# Antibody Fv variants against an ABM domain-containing protein

The target is an ABM domain-containing protein from Methanobacterium.

Target sequence: MEVITFVEGNVPISKIKEFESDYKNLKQNEKPEGMIASYLIQDADRKGRYIIETVWVSQEALDKMGNEQLEVVELFERSGIRPTIRAYNMVNNF

Starting Fv, numbered sequentially along each chain: VH: EVQLVESGGGLVQPGGSLRLSCAASGFTISYYNMHWVRQAPGKGLEWVASINVLFGLTSYADSVKGRFTISADTSKNTAYLQMNSLRAEDTAVYYCARLGSDKKKKYYYFGLDYWGQGTLVTVSS VL: DIQMTQSPSSLSASVGDRVTITCRASQSDSKLSVAWYQQKPGKAPKLLIYSTSNLASGVPSRFSGSRSGTDFTLTISSLQPEDFATYYCQQDDGRYPLTFGQGTKVELK

A model of the two together, with the target as the first chain:
């Protein structure tokens, strides 16, 4: 069963360009095995409110991404914020 | 130095409950996946449960699903296994173990790289 | 689900022998990998090989892992006195539950 993770935080306006650049640099290399997709999304009405949404083939794939999980949390922490973290089972899609 | 120390094993009657603890040192469990693996006397290894501590996600073997609950307390750097409705076939040495991580190779970490010494659970009338 | 059949269940060998232990997957899957563990009596298992062929830290180079088709193999090139133990494979097909082979006991002849 696929799993979706959300790592969310409010990035200060002064740090937005650096934050977006850091995310892009993180994804320049190989895509981790078991990652279907990763998205950097921003709240349409709240500039600086970002979510990193990641889709994993399974919970074991997510569990094996240890360094990747830590790296996305560290992206927010480098911007001076502690992100909130959620995970969900993808029970259906189309 | 990475260490895992299990405790809480003992003798319990069928239908009883027991809580195992796995105290970790030398690393922060928040960033790791913790596992319980058991071994019945004279038998092989059987995976029991896992927890992704960062996300709070759990998985269980079918043989324990609904009876056992894995959890973690990050303030104590400790993982737990709550075992309810115990049966004779649950008699085993219970090991806690950590899923390995290689910071230099993003996804070259499959295997339980550190194990505790185990704690014996005996379920007998 | 992929089942792993470990063979042999036991073997007798002398110091210096080449030892080969096999785990066979019930079906082919290109993403399947295996970890190998060593366990001595009264002790916890110790990781030897991860991701089929990678030597874990501190493990002697006489241990190696490989794959051919559905067969995963642990090889000890020259058995040492400290290598008499039980060996387990653990399959990784990218899903829970995790499963172990039934074990192979390596005994002194």
């Amino acid at each position: 069963m696929e799993v979706i993770t959300f790592v969310e935080g409010n990035v200060p306006i002064s740090k937005i360009k650096e934050f977006e650049s850091d995310y892009k640099n993180l994804k320049q290399n190989e895509k981790p095995e078991g990652m279907i997709a990763s998205y950097l999304i921003q709240d349409a009405d709240r500039k600086g409110r970002y979510i990193i949404e990641t889709v994993w083939v399974s919970q074991e794939a997510l569990d094996k991404m240890g360094n990747e999980q830590l790296e996305v949390v560290e992206l927010f922490e480098r911007s001076g914020i502690r992100p909130t973290i959620r995970a969900y089972n993808m029970v259906n899609n189309f | 130095e990475v260490q895992l120390v299990e405790s809480g094993g003992g003798l319990v009657q069928p239908g009883g409950s027991l809580r195992l603890s796995c105290a970790a040192s030398g690393f922060t469990i928040s960033y790791y996946n913790m596992h319980w693996v058991r071994q019945a006397p004279g038998k092989g290894l059987e995976w029991v449960a896992s927890i992704n501590v960062l996300f709070g996600l759990t998985s269980y073997a079918d043989s324990v699903k609904g009876r056992f609950t894995i959890s973690a307390d990050t303030s104590k750097n400790t993982a737990y296994l709550q075992m309810n409705s115990l049966r004779a076939e649950d008699t085993a040495v219970y090991y806690c173990a950590r899923l390995g991580s290689d910071k230099k190779k993003k996804y070259y970490y499959f295997g339980l790289d550190y194990w505790g010494q185990g704690t014996l659970v005996t379920v007998s009338s | 689900d992929i089942q792993m059949t470990q063979s042999p269940s036991s073997l007798s060998a002398s110091v210096g022998d080449r030892v080969t232990i096999t785990c066979r997957a019930s079906q082919s899957d290109s993403k399947l990998s295996v970890a190998w563990y060593q366990q001595k009596p009264g002790k916890a298992p110790k990781l030897l090989i991860y991701s089929t062929s990678n030597l874990a830290s501190g493990v002697p180079s006489r241990f190696s892992g490989s794959r051919s088709g559905t067969d995963f193999t642990l090889t000890i090139s020259s058995l040492q006195p400290e290598d008499f133990a039980t060996y387990y494979c653990q399959q990784d097909d990218g899903r829970y539950p995790l499963t172990f082979g039934q074990g192979t006991k390596v005994e002194l002849k």

All structures and effects described here are computed predictions, not measurements.

## Heavy N52I

If heavy N52I is tested, it should come out behind the starting design, the current template. In CDR-H2, N52 lies against target D63 and hydrogen-bonds to it. The variant cannot be placed reliably on the target, perhaps because isoleucine leaves that carboxylate facing a nonpolar group.

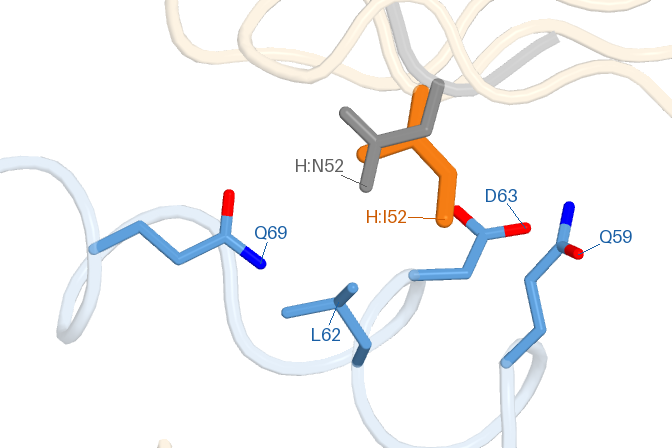
Heavy N52I near target L62 and D63, with the old side chain gray, the new one orange and target residues blue. Here and below, any dashes link polar atoms that lie close in one sampled model; the text counts only contacts that most of the models share.

## Heavy F55N / light Y96N

The heavy F55N/light Y96N variant shows sharply reduced predicted binding. Heavy F55 in CDR-H2 covers target T5, L62, Q69, I85, R86 and A87, while light Y96 in CDR-L3 contacts Q59 and E60 and hydrogen-bonds to D63. No dependable complex emerges. The smaller asparagines probably sacrifice buried surface, though their effects cannot be separated.

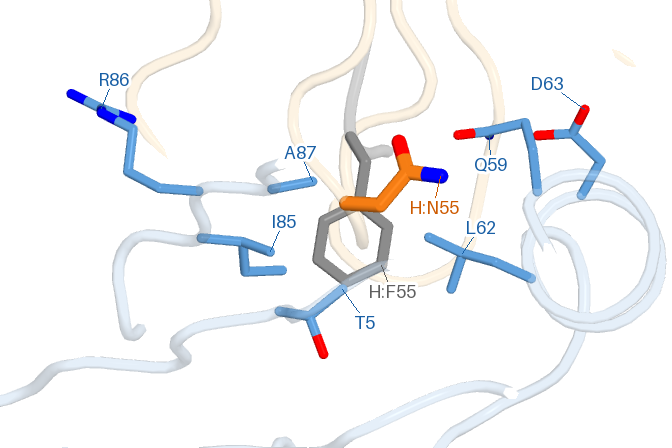
Heavy F55N with target T5, L62, I85 and A87.

## Heavy L99E

The binder with heavy L99E is expected to bind less avidly than the template. L99 in CDR-H3 rests against target K64, and the variant's placement is uncertain. Glutamate could in principle pair with that lysine, but burying its charge near target D63 may cost more than it returns.

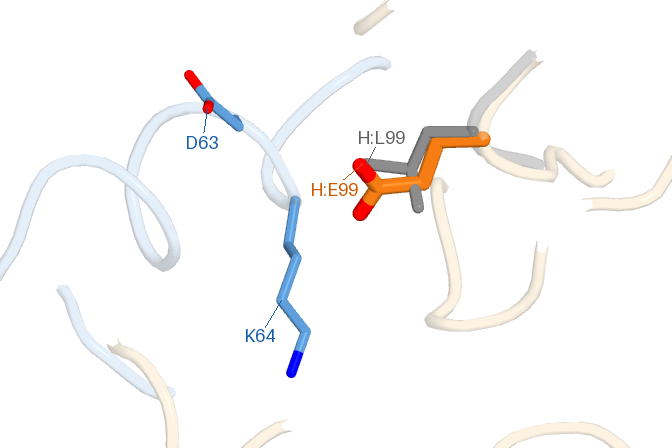
Heavy L99E, overlaid on the template's pose, with target D63 and K64.

## Heavy L99G

The predicted effect of heavy L99G on binding is positive, and this variant becomes the template. Glycine gives up the contact with target K64, and the Fv shifts. Heavy Y108 gains a backbone-to-backbone hydrogen bond with K64, heavy F110 meets target D63, and light K31 forms a salt bridge with target E33.

Light G94 loses its backbone hydrogen bonds to target S58 and E60, but light D92 also escapes the like charge of E60. Removing the leucine seems to make room for a better overall fit.

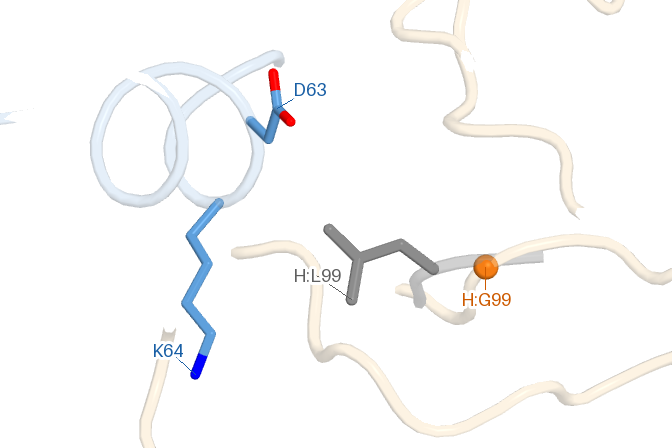
Heavy L99G with target D63 and K64.

## Heavy F55Y

In a test, heavy F55Y should fall behind the template. Tyrosine keeps the ring's contacts with target T5, L62, Q69, I85 and A87 and adds a hydrogen bond to Q69. The contacts alone do not explain the loss, though burying a hydroxyl in this largely nonpolar patch may be costly.

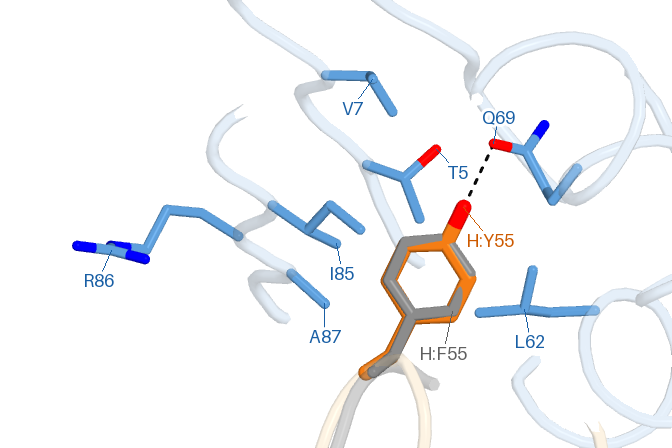
Heavy F55Y with target T5, L62, Q69, I85 and A87.

## Heavy S59E/Y108I

The heavy S59E/Y108I variant shows much weaker predicted binding. S59 in CDR-H2 hydrogen-bonds to target Q59. Y108 in CDR-H3 lies along target K64, G66 and N67, bonding to N67 and the K64 backbone. The new arrangement is unresolved. Either the added charge or the exchange of a flat ring for a branched side chain could be responsible.

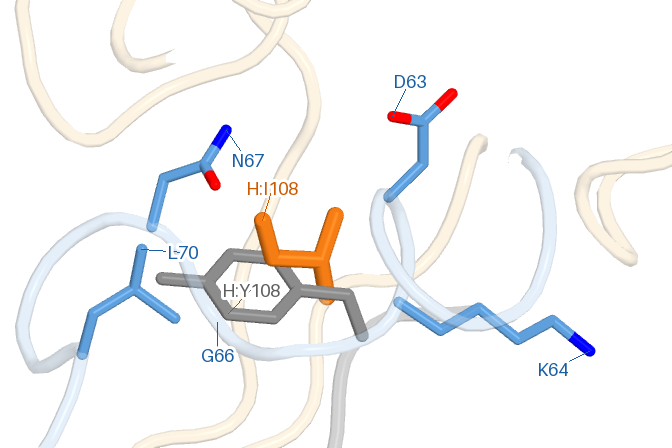
Heavy Y108I with target K64, G66 and N67.

## Heavy Y107R/F110V

With heavy Y107R/F110V, the binder is predicted to bind far less avidly than the template. Both mutations remove CDR-H3 rings: Y107 touches target M65, and F110 spans target E60, D63 and K64. The model finds no convincing fit. Valine may be too short, and arginine may be unwelcome near K64.

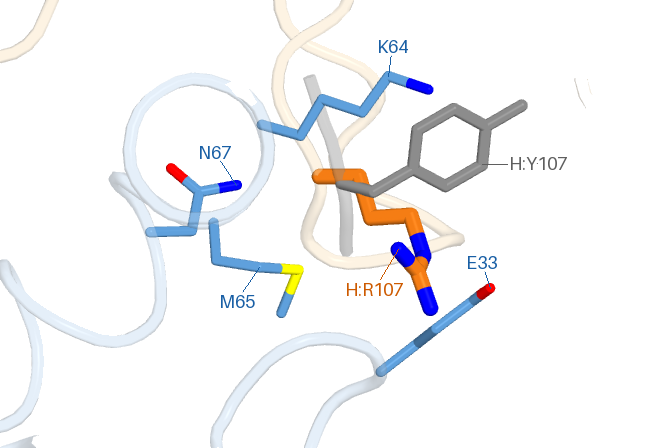
Heavy Y107R with target K64 and M65.

## Heavy L57F/K106S

The computed effect of heavy L57F/K106S on binding is strongly negative. L57 in CDR-H2 fits against target Q59 and A87, whereas K106 in CDR-H3 only grazes target N67 and E71. The variant has no trustworthy placement. Phenylalanine could crowd the leucine's site, but the lost positive charge near E71 might also matter.

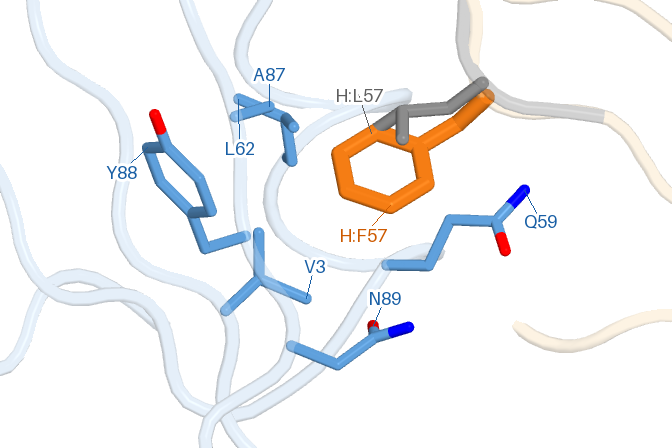
Heavy L57F with target Q59, L62 and A87.

## Heavy Y108S / light K31Y

If heavy Y108S/light K31Y is tested, it should come out well behind the template. Serine removes the ring lying along target K64, G66 and N67, and tyrosine cannot reproduce the CDR-L1 salt bridge to target E33. The complex becomes uncertain, and either loss could account for it.

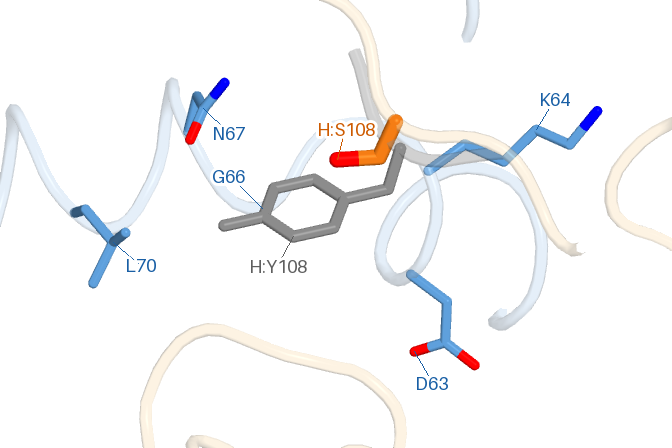
Heavy Y108S, overlaid on the template's pose, with target K64, G66 and N67.

## Heavy Y31F / light K31R

The heavy Y31F/light K31R variant shows greatly reduced modelled binding. In the template, heavy Y31 in CDR-H1 touches target L70 and light K31 pairs with target E33. The mutations keep the ring and the charge, yet no reliable binding mode appears. The old contacts offer no clear explanation.

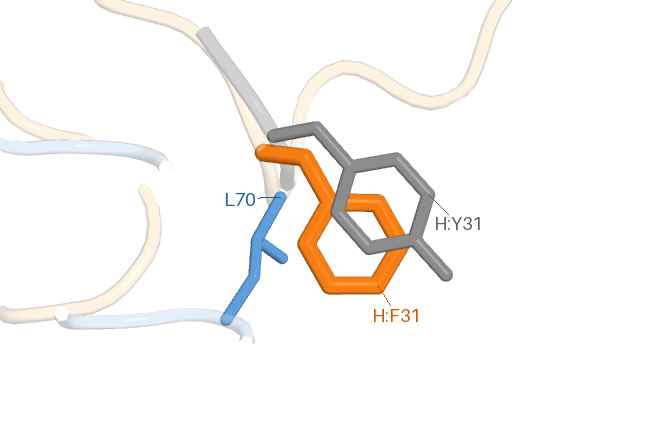
Heavy Y31F with target L70.

## Light K31N

The binder with light K31N is expected to bind much less avidly than the template. Asparagine is short and neutral, so it cannot form the salt bridge to target E33, and the Fv's position becomes doubtful. This lone mutation suggests that the shifted pose depends on the lysine. Since arginine also appears in a losing variant, charge alone may not suffice.

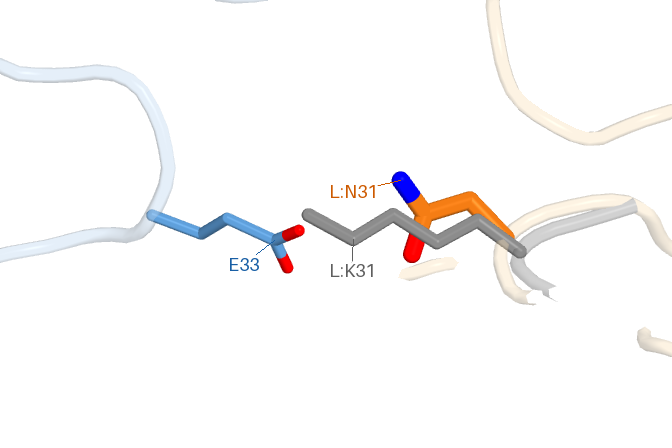
Light K31N, overlaid on the template's pose, with target E33.

## Heavy L54I / light G94K

The predicted effect of heavy L54I/light G94K on binding is markedly negative. Heavy L54 in CDR-H2 leans on target I85, and light G94 in CDR-L3 brushes target E60 and K64. The variant's docking is unresolved. Isoleucine's earlier branching may spoil the fit, or lysine may crowd the loop and repel K64.

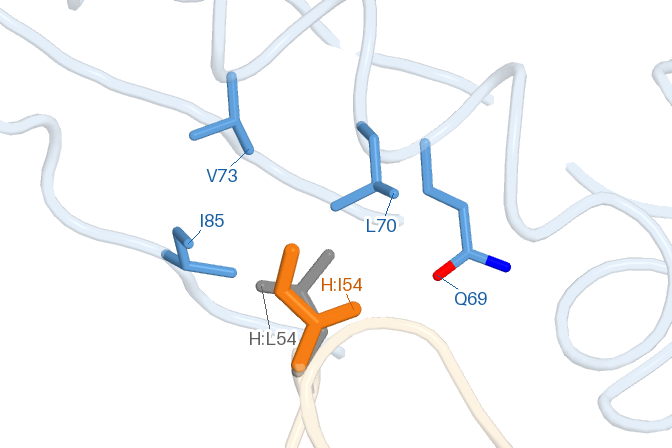
Heavy L54I with target Q69, L70 and I85.

## Heavy S59V/Y108F

If tested, heavy S59V/Y108F should come out ahead, and it becomes the template. V59 loses the hydrogen bond to target Q59 and now scarcely reaches it. F108 loses the hydrogen bond to target N67 and some contact with K64, but stays against G66 and N67 and keeps the backbone bond to K64.

The lost bonds appear dispensable, and the ring may be what counts at heavy 108. The contacts do not reveal why the pair helps or which mutation is responsible.

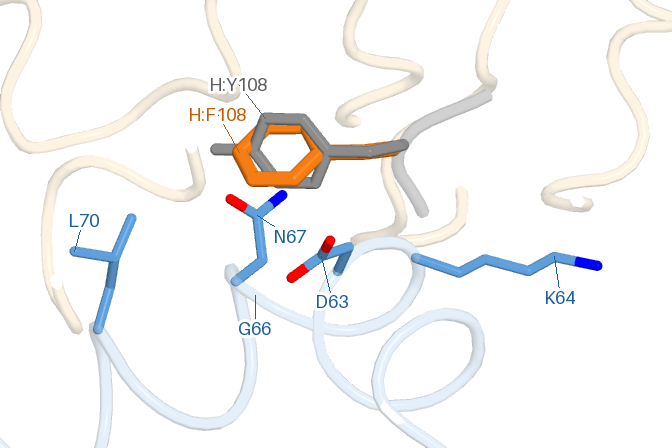
Heavy Y108F with target K64, G66, N67 and L70.

## Heavy N52R/T58N

The heavy N52R/T58N variant shows a large drop in predicted binding. In CDR-H2, N52 hydrogen-bonds to target D63, while T58 lies just within reach of target Q59. No credible complex results. Arginine complements aspartate in charge but may be too long here. Together with heavy N52I, this suggests a need for a compact donor, although T58N could contribute.

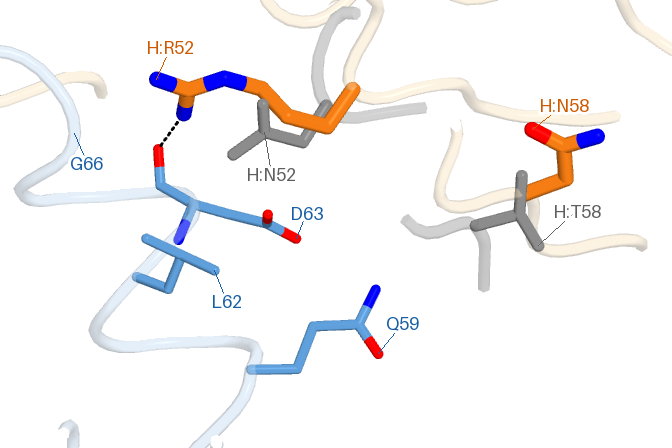
Heavy N52R/T58N with target Q59, L62 and D63.

## Heavy S30P/F110I

The binder with heavy S30P/F110I is predicted to bind far less avidly than the template. Heavy position 30 in CDR-H1 makes no lasting target contact before or after, whereas I110 loses the phenylalanine's contact with target D63. The missing ring is a plausible cause, but proline could also distort CDR-H1.

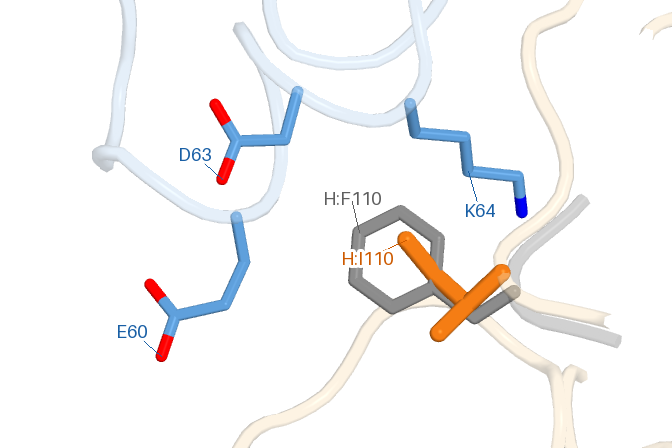
Heavy F110I with target E60, D63 and K64.

## Heavy Y107R/F110Y

The computed effect of heavy Y107R/F110Y on binding is strongly negative. In the template, Y107 lies against target K64 and M65, and F110 against target D63. The variant cannot be positioned with confidence, even with a ring at heavy 110. Y107R, shared with heavy Y107R/F110V, is a suspect, though the added hydroxyl may also fit poorly.

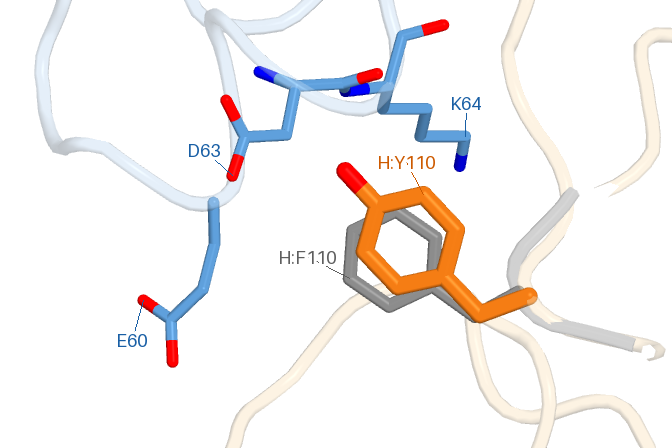
Heavy F110Y, overlaid on the template's pose, with target E60, D63 and K64.

## Heavy S30G/Y32P

If heavy S30G/Y32P is tested, it should come out ahead of the template, and both mutations are kept. Neither CDR-H1 position holds a steady target contact before or after. Between them, however, heavy Y31 gains a hydrogen bond to the target L62 backbone and contacts with D63 and G66.

Heavy N33 loses its bond to the D63 backbone, heavy N52 loses some contact with D63, and light K31 sits less closely against target E33. A flexible glycine and a rigid proline may together reshape the loop to present Y31 better.

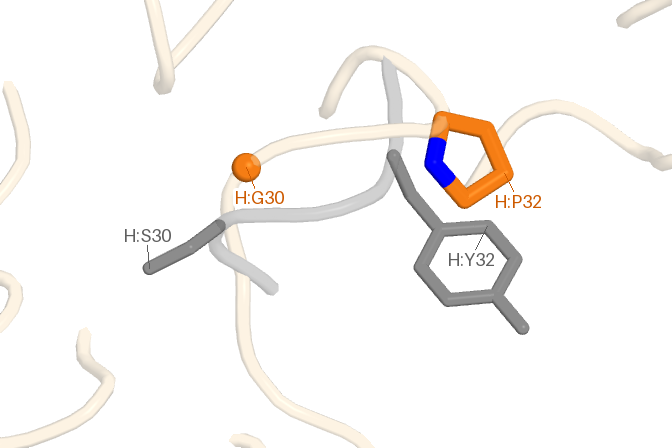
Heavy S30G/Y32P, with no target residue near enough to be drawn.

## The resulting Fv

The best design carries heavy S30G/Y32P/S59V/L99G/Y108F and the original light chain. Its interface is modelled with confidence, and its predicted binding is far better than that of the starting design.

Final sequence: VH: EVQLVESGGGLVQPGGSLRLSCAASGFTIGYPNMHWVRQAPGKGLEWVASINVLFGLTVYADSVKGRFTISADTSKNTAYLQMNSLRAEDTAVYYCARGGSDKKKKYFYFGLDYWGQGTLVTVSS VL: DIQMTQSPSSLSASVGDRVTITCRASQSDSKLSVAWYQQKPGKAPKLLIYSTSNLASGVPSRFSGSRSGTDFTLTISSLQPEDFATYYCQQDDGRYPLTFGQGTKVELK

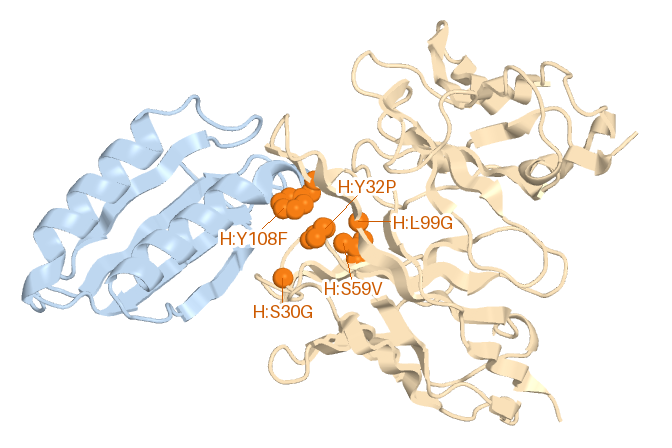
The final complex, with the target pale blue, the binder pale orange and side chains that differ from the start as orange spheres.

## What this target wants from a binder

The predictions favor neutral hydrogen-bond donors around target D63, supplied by heavy N33, heavy N52 and light Y96. They favor nonpolar side chains on the neighboring patch, with heavy F55 against target T5, L62, Q69, I85 and A87, flanked by heavy L54 and L57.

Along the target helix from L62 to L70, the preferred design places aromatic rings at heavy 31, 107, 108 and 110. Heavy K106 bonds through its backbone to target N67, and light K31 supplies a lysine for target E33. Glycine at heavy 99, and the glycine and proline flanking heavy Y31, appear to help by letting other residues reach the target.

Single mutations argue against isoleucine at heavy 52, a ring hydroxyl at heavy 55, glutamate at heavy 99 and asparagine at light 31. Paired mutations suggest, less firmly, avoiding the replacement of interface rings with small, branched or charged side chains. In these predictions, an extra hydrogen bond is no guarantee of improvement, and residues that never hold the target themselves can still shape the fit.